Replacements in a minibinder against an Enterobacteriaceae replication protein

The starting design was a 72-residue minibinder modelled against a replication protein from Enterobacteriaceae. All structures and outcomes here were computed, and none came from an assay.

Target sequence: MENQQSGYIPLYRSVLKQSWAKDVYLRTLWENLLLNAARQPFRATFKGHEWSLLPGQLVVTAADLGLQLCDRKGNPTSRDSVERMLAVFVREGMISIEGEKQKGRVITITNFAEYAQKTDNLPAHEAAHEAAQTWAHGKPS

Starting binder: SPSEYYMMQMMRLLRKNASKMSPEQIQRAIEFIQNQAGAFVEDEDDTPEELIRLAKIVFLAVVGDGEDFDLN

Co-folded model of the target and the binder:
Amino acid sequence: MENQQSGYIPLYRSVLKQSWAKDVYLRTLWENLLLNAARQPFRATFKGHEWSLLPGQLVVTAADLGLQLCDRKGNPTSRDSVERMLAVFVREGMISIEGEKQKGRVITITNFAEYAQKTDNLPAHEAAHEAAQTWAHGKPS
Amino acid sequence: SPSEYYMMQMMRLLRKNASKMSPEQIQRAIEFIQNQAGAFVEDEDDTPEELIRLAKIVFLAVVGDGEDFDLN
């Protein structure tokens, strides 16, 4: 693994206490959001529009998130199932979502500063840009 | 619009089930509907049937399961 080039993000032990923590899909989705969120101010192109993302933000569809959440047979998670999971995170105060009709929507991770300060010396903007492209294309890389 | 129809369905589910919900569940539902629910409609091409299905799924995720909830 090329750990020093891609960086890392801390996981807090308090996750183990959450009512949702036994759900492997919710655990994986949460980690995917943390790993792919912009770590520095970043300009992304999504659905033909430019988005000025702040640290802790992603521009992504539920369908694209589901492409990274496969069962043991390799089947991706449905859009509706991802929307349910995102709603759980909204309920838990972990994220908020803002939409722009036909432009997409932005997911914002609550208190993302708790995660970003421990990795400031990493190329977070490059990692966030690369991850956004991976989600949009669905590449297994 | 699809977003307005979805919001109507979220409100309908709340009104229909409010007597079966705790004060905390009602507060969660109201806050979600006011602040977040509209952002859950990504696509102008969703049919009314798809929007109703999404509203049911999201309502339960936000409020929590209840034995006597009427989602129809």
């Amino acid at each position: 693994m090329e750990n020093q080039q891609s960086g890392y993000i801390p996981l807090y032990r308090s996750v183990l206490k959450q009512s949702w923590a036994k759900d492997v899909y919710l655990r994986t989705l949460w980690e995917n959001l943390l790993l792919n969120a912009a770590r520095q101010p970043f300009r992304a192109t999504f659905k033909g529009h430019e988005w000025s993302l702040l640290p802790g933000q992603l521009v992504v569809t539920a369908a694209d998130l589901g492409l990274q959440l496969c069962d043991r047979k390799g089947n991706p998670t449905s859009r509706d199932s991802v929307e349910r999971m995102l709603a759980v995170f909204v309920r838990e105060g972990m994220i908020s979502i803002e939409g722009e009709k036909q432009k997409g929507r932005v997911i914002t991770i609550t208190n993302f500063a708790e995660y970003a300060q421990k990795t400031d010396n990493l190329p977070a903007h490059e990692a966030a840009h690369e991850a956004a492209q991976t989600w949009a294309h669905g590449k297994p890389s | 619009s699809p977003s307005e129809y979805y919001m109507m369905q979220m409100m309908r589910l709340l009104r229909k089930n409010a007597s079966k919900m705790s004060p905390e569940q009602i507060q969660r539902a109201i806050e979600f509907i006011q602040n977040q629910a509209g952002a859950f409609v990504e696509d102008e091409d969703d049919t009314p049937e798809e929007l109703i299905r999404l509203a049911k799924i999201v309502f339960l995720a936000v409020v929590g399961d209840g034995e006597d909830f009427d989602l129809n």

The binder laid its second and third helices against the target helix running from Arg79 to Arg91. Its second helix also reached the target strand around Ile97, while the loop between the two helices brought acidic side chains to target Arg79 and Arg105. Each candidate was made from the best design so far and compared with it. Replaced residues always belong to the binder.

1. F40I+E42H. Phe40 had packed against target Glu83, Leu86, Ala87, Val90 and Ile97. Glu42 had touched target Thr61, hydrogen-bonded to the Ala62 backbone and formed a salt bridge with Arg105. The replacements were predicted to weaken binding greatly. No reliable pose emerged. Isoleucine probably covered less of the hydrophobic patch, and mostly neutral histidine would be a poor partner for arginine.

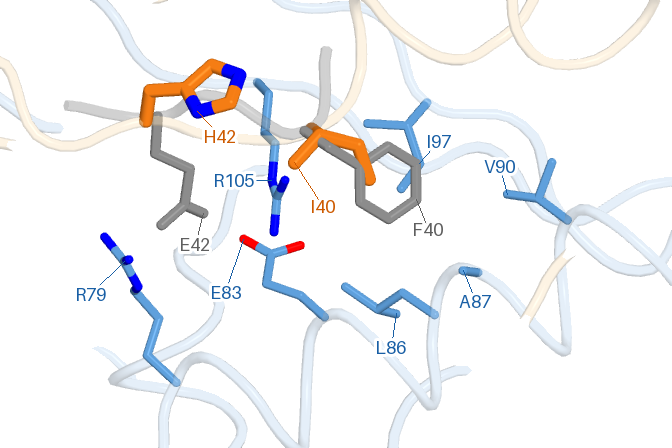
F40I+E42H overlaid on the earlier pose near target Leu86, Ile97 and Arg105, with old side chains gray, new ones orange and target residues blue. Here and below, any dashes link polar atoms that lie close in one sampled model; some don't hold up in repeat predictions, and the text doesn't count them.

2. E44M+R53M. Loop residue Glu44 had touched target Gln102, while Arg53, in the third helix, had paired with target Asp80 despite lying near the like-charged Arg79. Predicted affinity was severely compromised. The binder could not be placed with confidence. Methionine has no charge, so losing the Asp80 salt bridge was a plausible cause.

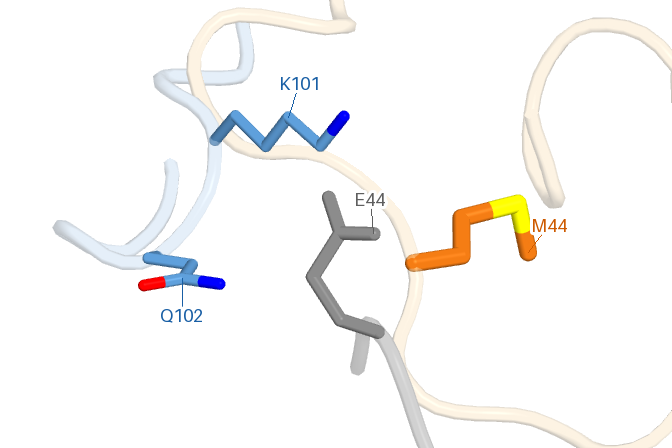
E44M overlaid on the earlier pose near target Lys101 and Gln102.

3. A39V+R53Y. Ala39, in the second helix, had rested on target Ile97 and Glu98, its backbone hydrogen-bonded to Arg105. Arg53 had bridged to target Asp80. The modelled candidate held on far more loosely than the best design so far, and its position was uncertain. The salt bridge was again given up, and valine, branched close to the backbone, may have suited the helix poorly.

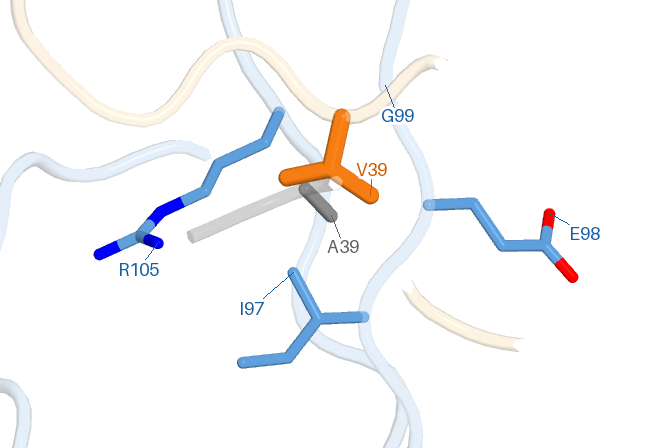
A39V beside target Ile97, Glu98, Gly99 and Arg105.

4. E44Y+I57A. Glu44 had touched target Gln102, and Ile57, in the third helix, had packed against target Asp80 and Arg84. The computed interface was plausibly less stable. Tyr44 lay against target Arg79 and hydrogen-bonded to Glu83, but Ala57 only grazed Arg84, and binder Glu42 lost its contacts with target Thr61 and Ala62. The tyrosine's gains apparently did not cover these losses.

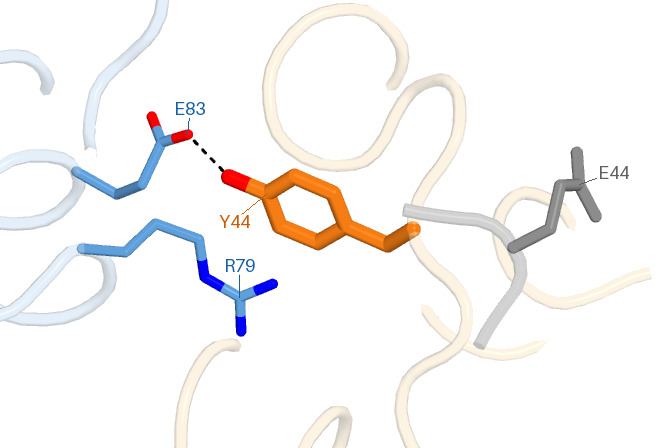
E44Y near target Arg79 and Glu83, with the old binder overlaid on the new pose.

5. Q36K+D46N. Gln36, in the second helix, had touched target Val90 and Ser96 and hydrogen-bonded to the Ile97 backbone. Loop residue Asp46 had paired with target Arg79. The predicted hold loosened sharply, leaving no dependable pose. Asparagine keeps aspartate's shape without its charge, and lysine may have been unwelcome beside the hydrophobic patch.

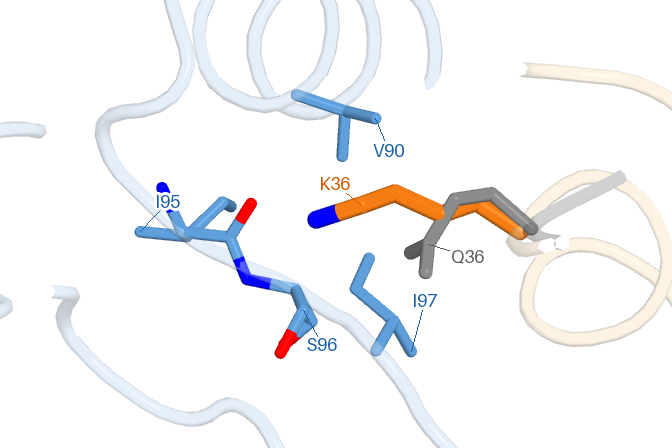
Q36K overlaid on the earlier pose near target Val90, Ser96 and Ile97.

6. I57Y+V62W. In the third helix, Ile57 had lain against target Asp80 and Arg84, while Val62 had just brushed target Ala87 and Arg91. The pair was computed to weaken binding greatly. No trustworthy placement was found. Two large rings may have crowded the space between the binder and target helices.

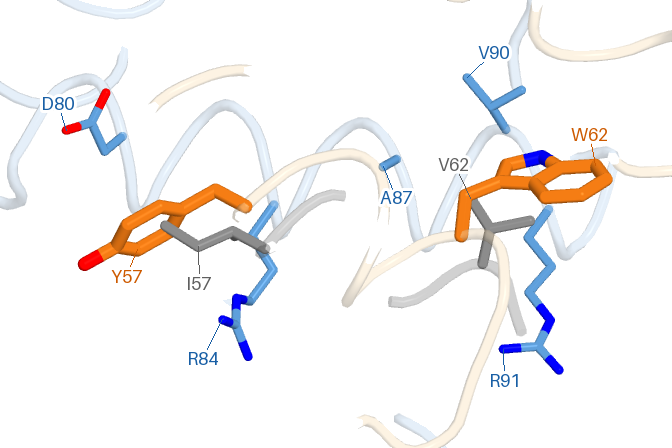
I57Y+V62W near target Asp80, Arg84, Ala87 and Arg91.

7. R28E+A39K. Arg28, in the second helix, had packed against target Arg91, and Ala39 against target Ile97 and Glu98. Expected affinity fell steeply. The pose was unresolved, and charge offered no explanation, since both new side chains could have met opposite charges. Apparent complementarity on paper was not enough.

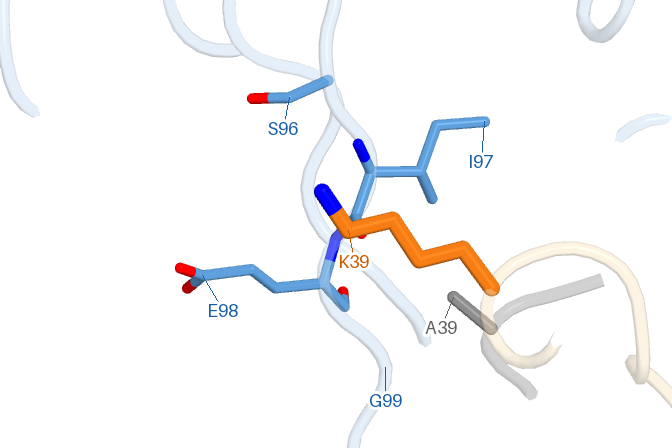
A39K overlaid on the earlier pose near target Ile97, Glu98 and Gly99.

8. F40Y+V58F. Phe40 had covered the patch around target Leu86 and Ile97, and Val58, in the third helix, had sat on target Ala87. The candidate was predicted to hold far more loosely than the best design so far. It had no convincing pose. Tyrosine may have buried a hydroxyl without a partner, while phenylalanine may have overfilled the space beside Ala87.

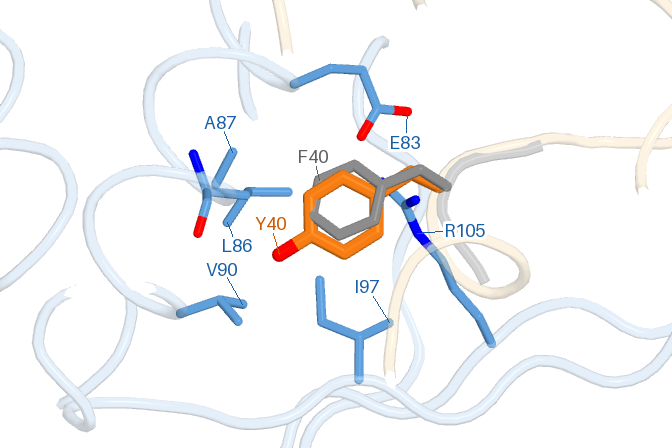
F40Y overlaid on the earlier pose near target Leu86, Ala87, Val90 and Ile97.

9. F40Y+L54M. Phe40 had occupied that same patch, and Leu54, in the third helix, had packed against target Glu83. The modelled interface was plausibly less stable, and the binder's placement remained doubtful. A second loss with Tyr40 cast suspicion on its hydroxyl, although the flexible methionine could also have contributed.

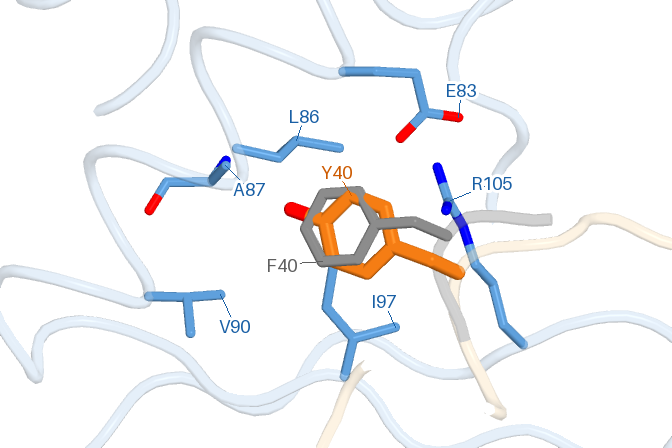
F40Y near target Glu83, Leu86, Val90 and Ile97.

10. Q36M+F40W. Gln36 had touched target Val90 and Ser96 and bonded to the Ile97 backbone, while Phe40 had covered the adjoining patch. The predicted hold tightened, making this the best design so far. The pose shifted: Met36 packed on target Ile97, and Trp40 only skimmed target Lys47 and Gly104. Binder Asn35 gained a backbone hydrogen bond with target Gly99, and binder Leu54 and Ala61 reached target Asp80 and Ala87, respectively, though binder Ala39 lost its contacts. Methionine plausibly suited the nonpolar Ile97, but neither replacement could be credited alone.

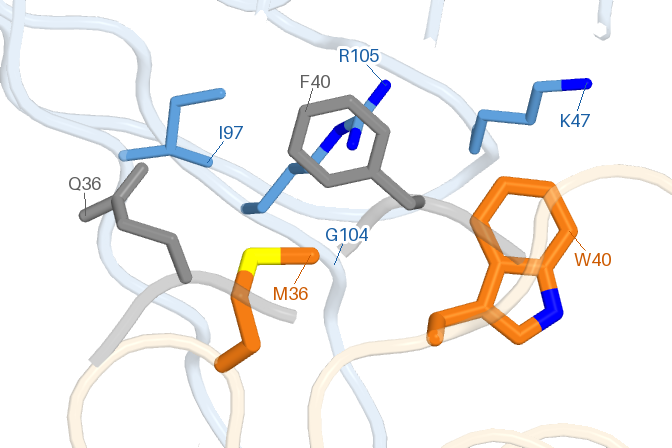
Q36M+F40W near target Lys47, Ile97, Gly104 and Arg105, with the old binder overlaid on the new pose.

11. F32V+D46A. Phe32, in the second helix, had packed on target Val90, and Asp46 had paired with target Arg79. These replacements were predicted to weaken binding drastically. No credible pose remained. Valine was probably too short to stand in for the ring, and alanine, like asparagine earlier, could not supply the salt bridge.

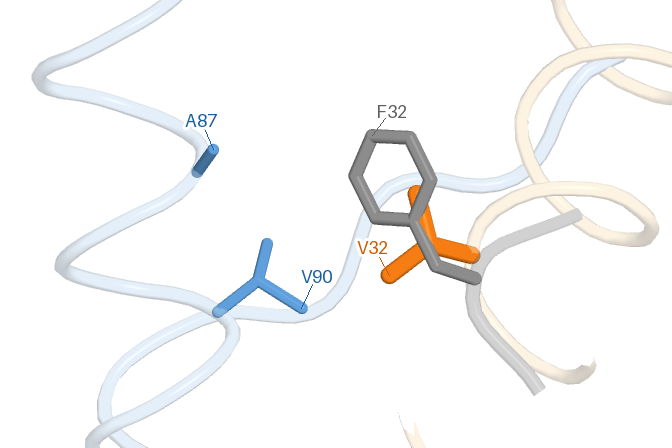
F32V overlaid on the earlier pose near target Ala87 and Val90.

12. L54R+G64D. Leu54 had rested against target Asp80 and Glu83, while loop residue Gly64 had lightly touched target Arg91. Computed affinity was badly compromised, and the binder found no settled position. Although both new charges faced possible partners, arginine may have disrupted leucine's packing, and aspartate may have restricted a loop that needed glycine's flexibility.

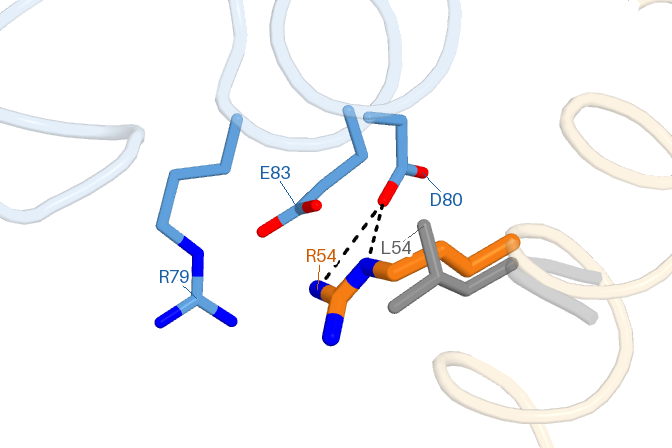
L54R near target Arg79, Asp80 and Glu83.

13. Y6F+L51I. Neither Tyr6, in the first helix, nor Leu51, in the third, had made lasting contact with the target. The candidate was predicted to hold far more tightly and became the best design so far, retaining Q36M+F40W. The new residues also stayed off the interface, yet the pose shifted. Binder Met36 gained target Val90 and Ser96, and binder Ala39 regained target Glu98. Binder Asn35, Leu54 and Val58 lost contact with target Gly99, Asp80 and Glu83, respectively. The effect was presumably indirect, perhaps through the binder's internal packing.

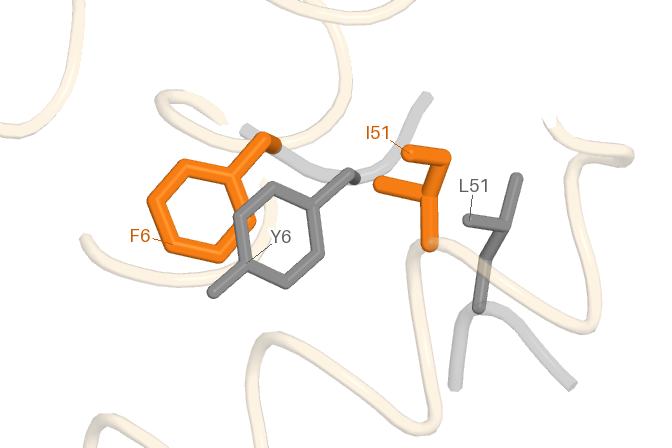
Y6F+L51I, with no target residue near enough to draw.

14. A39F+E42Y. Ala39 had touched target Glu98. Glu42 had contacted target Thr61, the Ala62 backbone and Arg105, while lying near the like-charged Glu83. The computed interface was plausibly as stable as before, and the pair was not kept. Phe39 packed on target Glu98 and Gly99. Tyr42 preserved the Ala62 hydrogen bond and lay against target Lys47, Thr61, Gly104 and Arg105. Added packing and relief of repulsion may have offset the lost salt bridge.

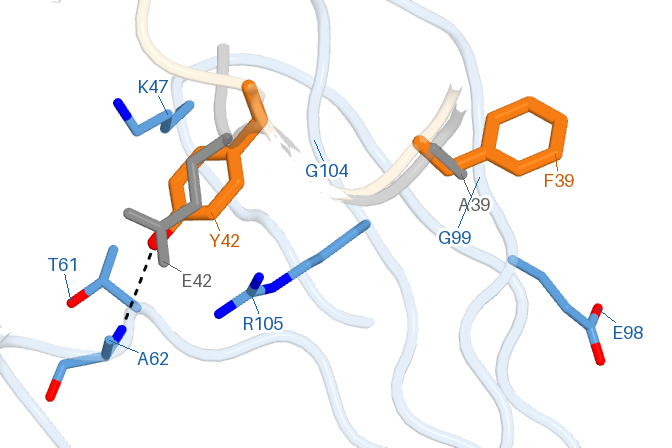
A39F+E42Y near target Lys47, Thr61, Ala62, Glu98, Gly99 and Arg105.

15. E44Y+L54I. Glu44 by now had no persistent target contact, while Leu54 had packed on target Glu83. The modelled hold loosened greatly. Tyr44 again met target Arg79, and binder Asp43 gained a salt bridge with target Lys47, but Ile54 only grazed target Arg79 and Asp80. Leucine's particular shape may have mattered, although Tyr44 had now appeared in two losing pairs.

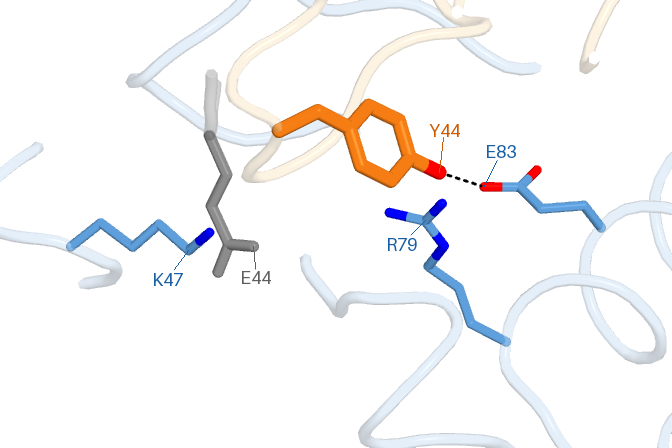
E44Y near target Lys47, Arg79 and Glu83.

16. D43F+R53E. Loop residue Asp43 had made no consistent target contact, and Arg53 had bridged to target Asp80. The replacements were expected to weaken binding severely. No pose was well supported. Reversing the charge probably turned attraction to Asp80 into repulsion, which nearby target Arg79 apparently could not make up for.

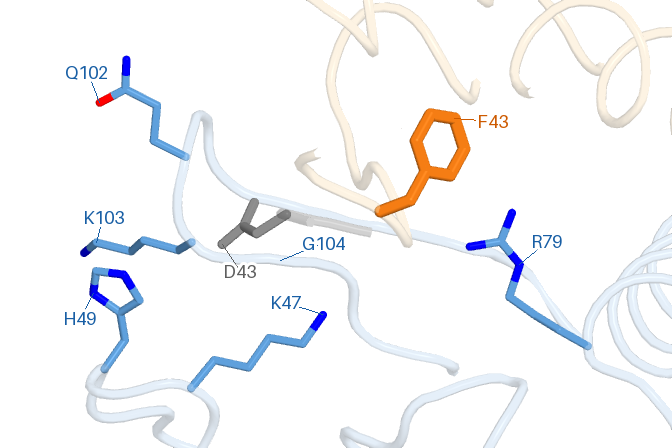
D43F overlaid on the earlier pose near target Lys47, His49, Arg79 and Gln102.

17. L54Q+A61L. Leu54 had touched target Glu83. Ala61, in the third helix, had sat on target Ala87 with its backbone hydrogen-bonded to Arg91. Predicted affinity was heavily compromised, with no reliable placement. Glutamine may have packed less well than leucine, while the larger residue at 61 may have pushed the helices apart.

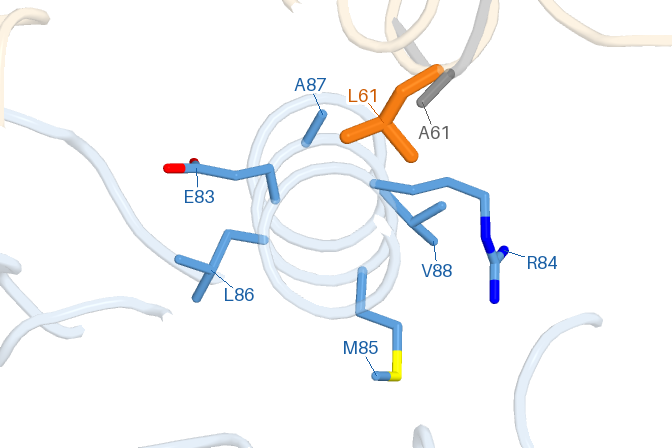
A61L overlaid on the earlier pose near target Arg84, Ala87 and Val88.

18. E42A+V62T. Glu42 had engaged target Thr61, Ala62 and Arg105, while Val62 had brushed target Ala87 and Arg91. The modelled candidate held far more loosely than the best design so far. Thr62 kept those faint contacts, but Ala42 made only a backbone hydrogen bond with target Gln102. Unlike tyrosine, alanine offered nothing to replace glutamate's side-chain contacts, making it the likelier cause.

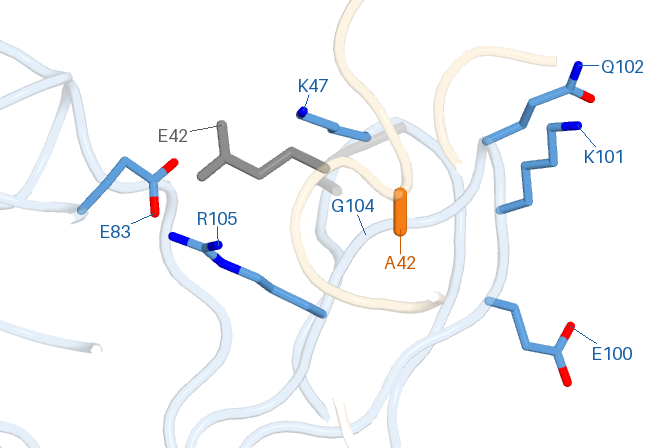
E42A near target Lys47, Glu83, Gln102 and Arg105.

The best design overall was candidate 13, carrying Y6F+Q36M+F40W+L51I, and it was predicted to bind far better than the start. In its confidently modelled interface, binder Trp40 covered target Leu86, Ala87, Val90 and Ile97, hydrogen-bonded to Glu83 and made a backbone hydrogen bond with Arg105.

Final binder: SPSEYFMMQMMRLLRKNASKMSPEQIQRAIEFIQNMAGAWVEDEDDTPEEIIRLAKIVFLAVVGDGEDFDLN

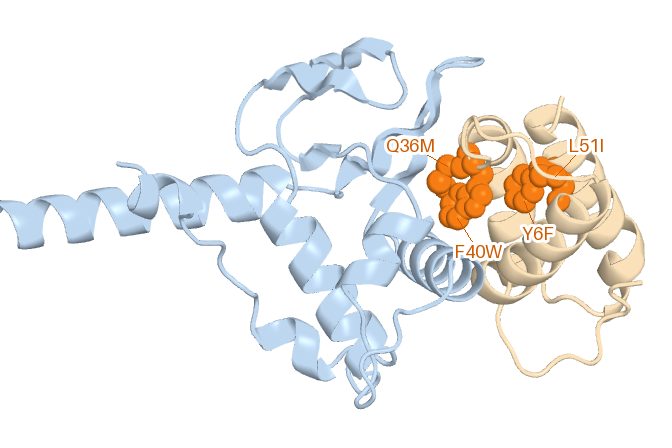
The final complex, with the target pale blue, the binder pale orange and side chains differing from the start as orange spheres.

Because replacements always came in pairs, preferences at single positions remained inferences. The predictions favored hydrophobic cover for the target patch around Val90 and Ile97, supplied by binder Phe32, Met36 and Trp40. Along the target helix they favored compact nonpolar residues, binder Leu54, Ile57, Val58 and Ala61, with binder Arg28 against target Arg91. Away from the interface, they favored Phe6 and Ile51 together in the binder.

At the polar edge, the predictions favored keeping binder Asp46 for target Arg79 and binder Arg53 for target Asp80. Binder position 42 appeared to need a side chain able to reach target Arg105 and bond to the Ala62 backbone: glutamate, or tyrosine alongside Phe39. The changes to avoid were removing the charges at binder positions 46 and 53, putting isoleucine or tyrosine at 40, replacing Leu54, and adding bulk at 57, 58 or 61.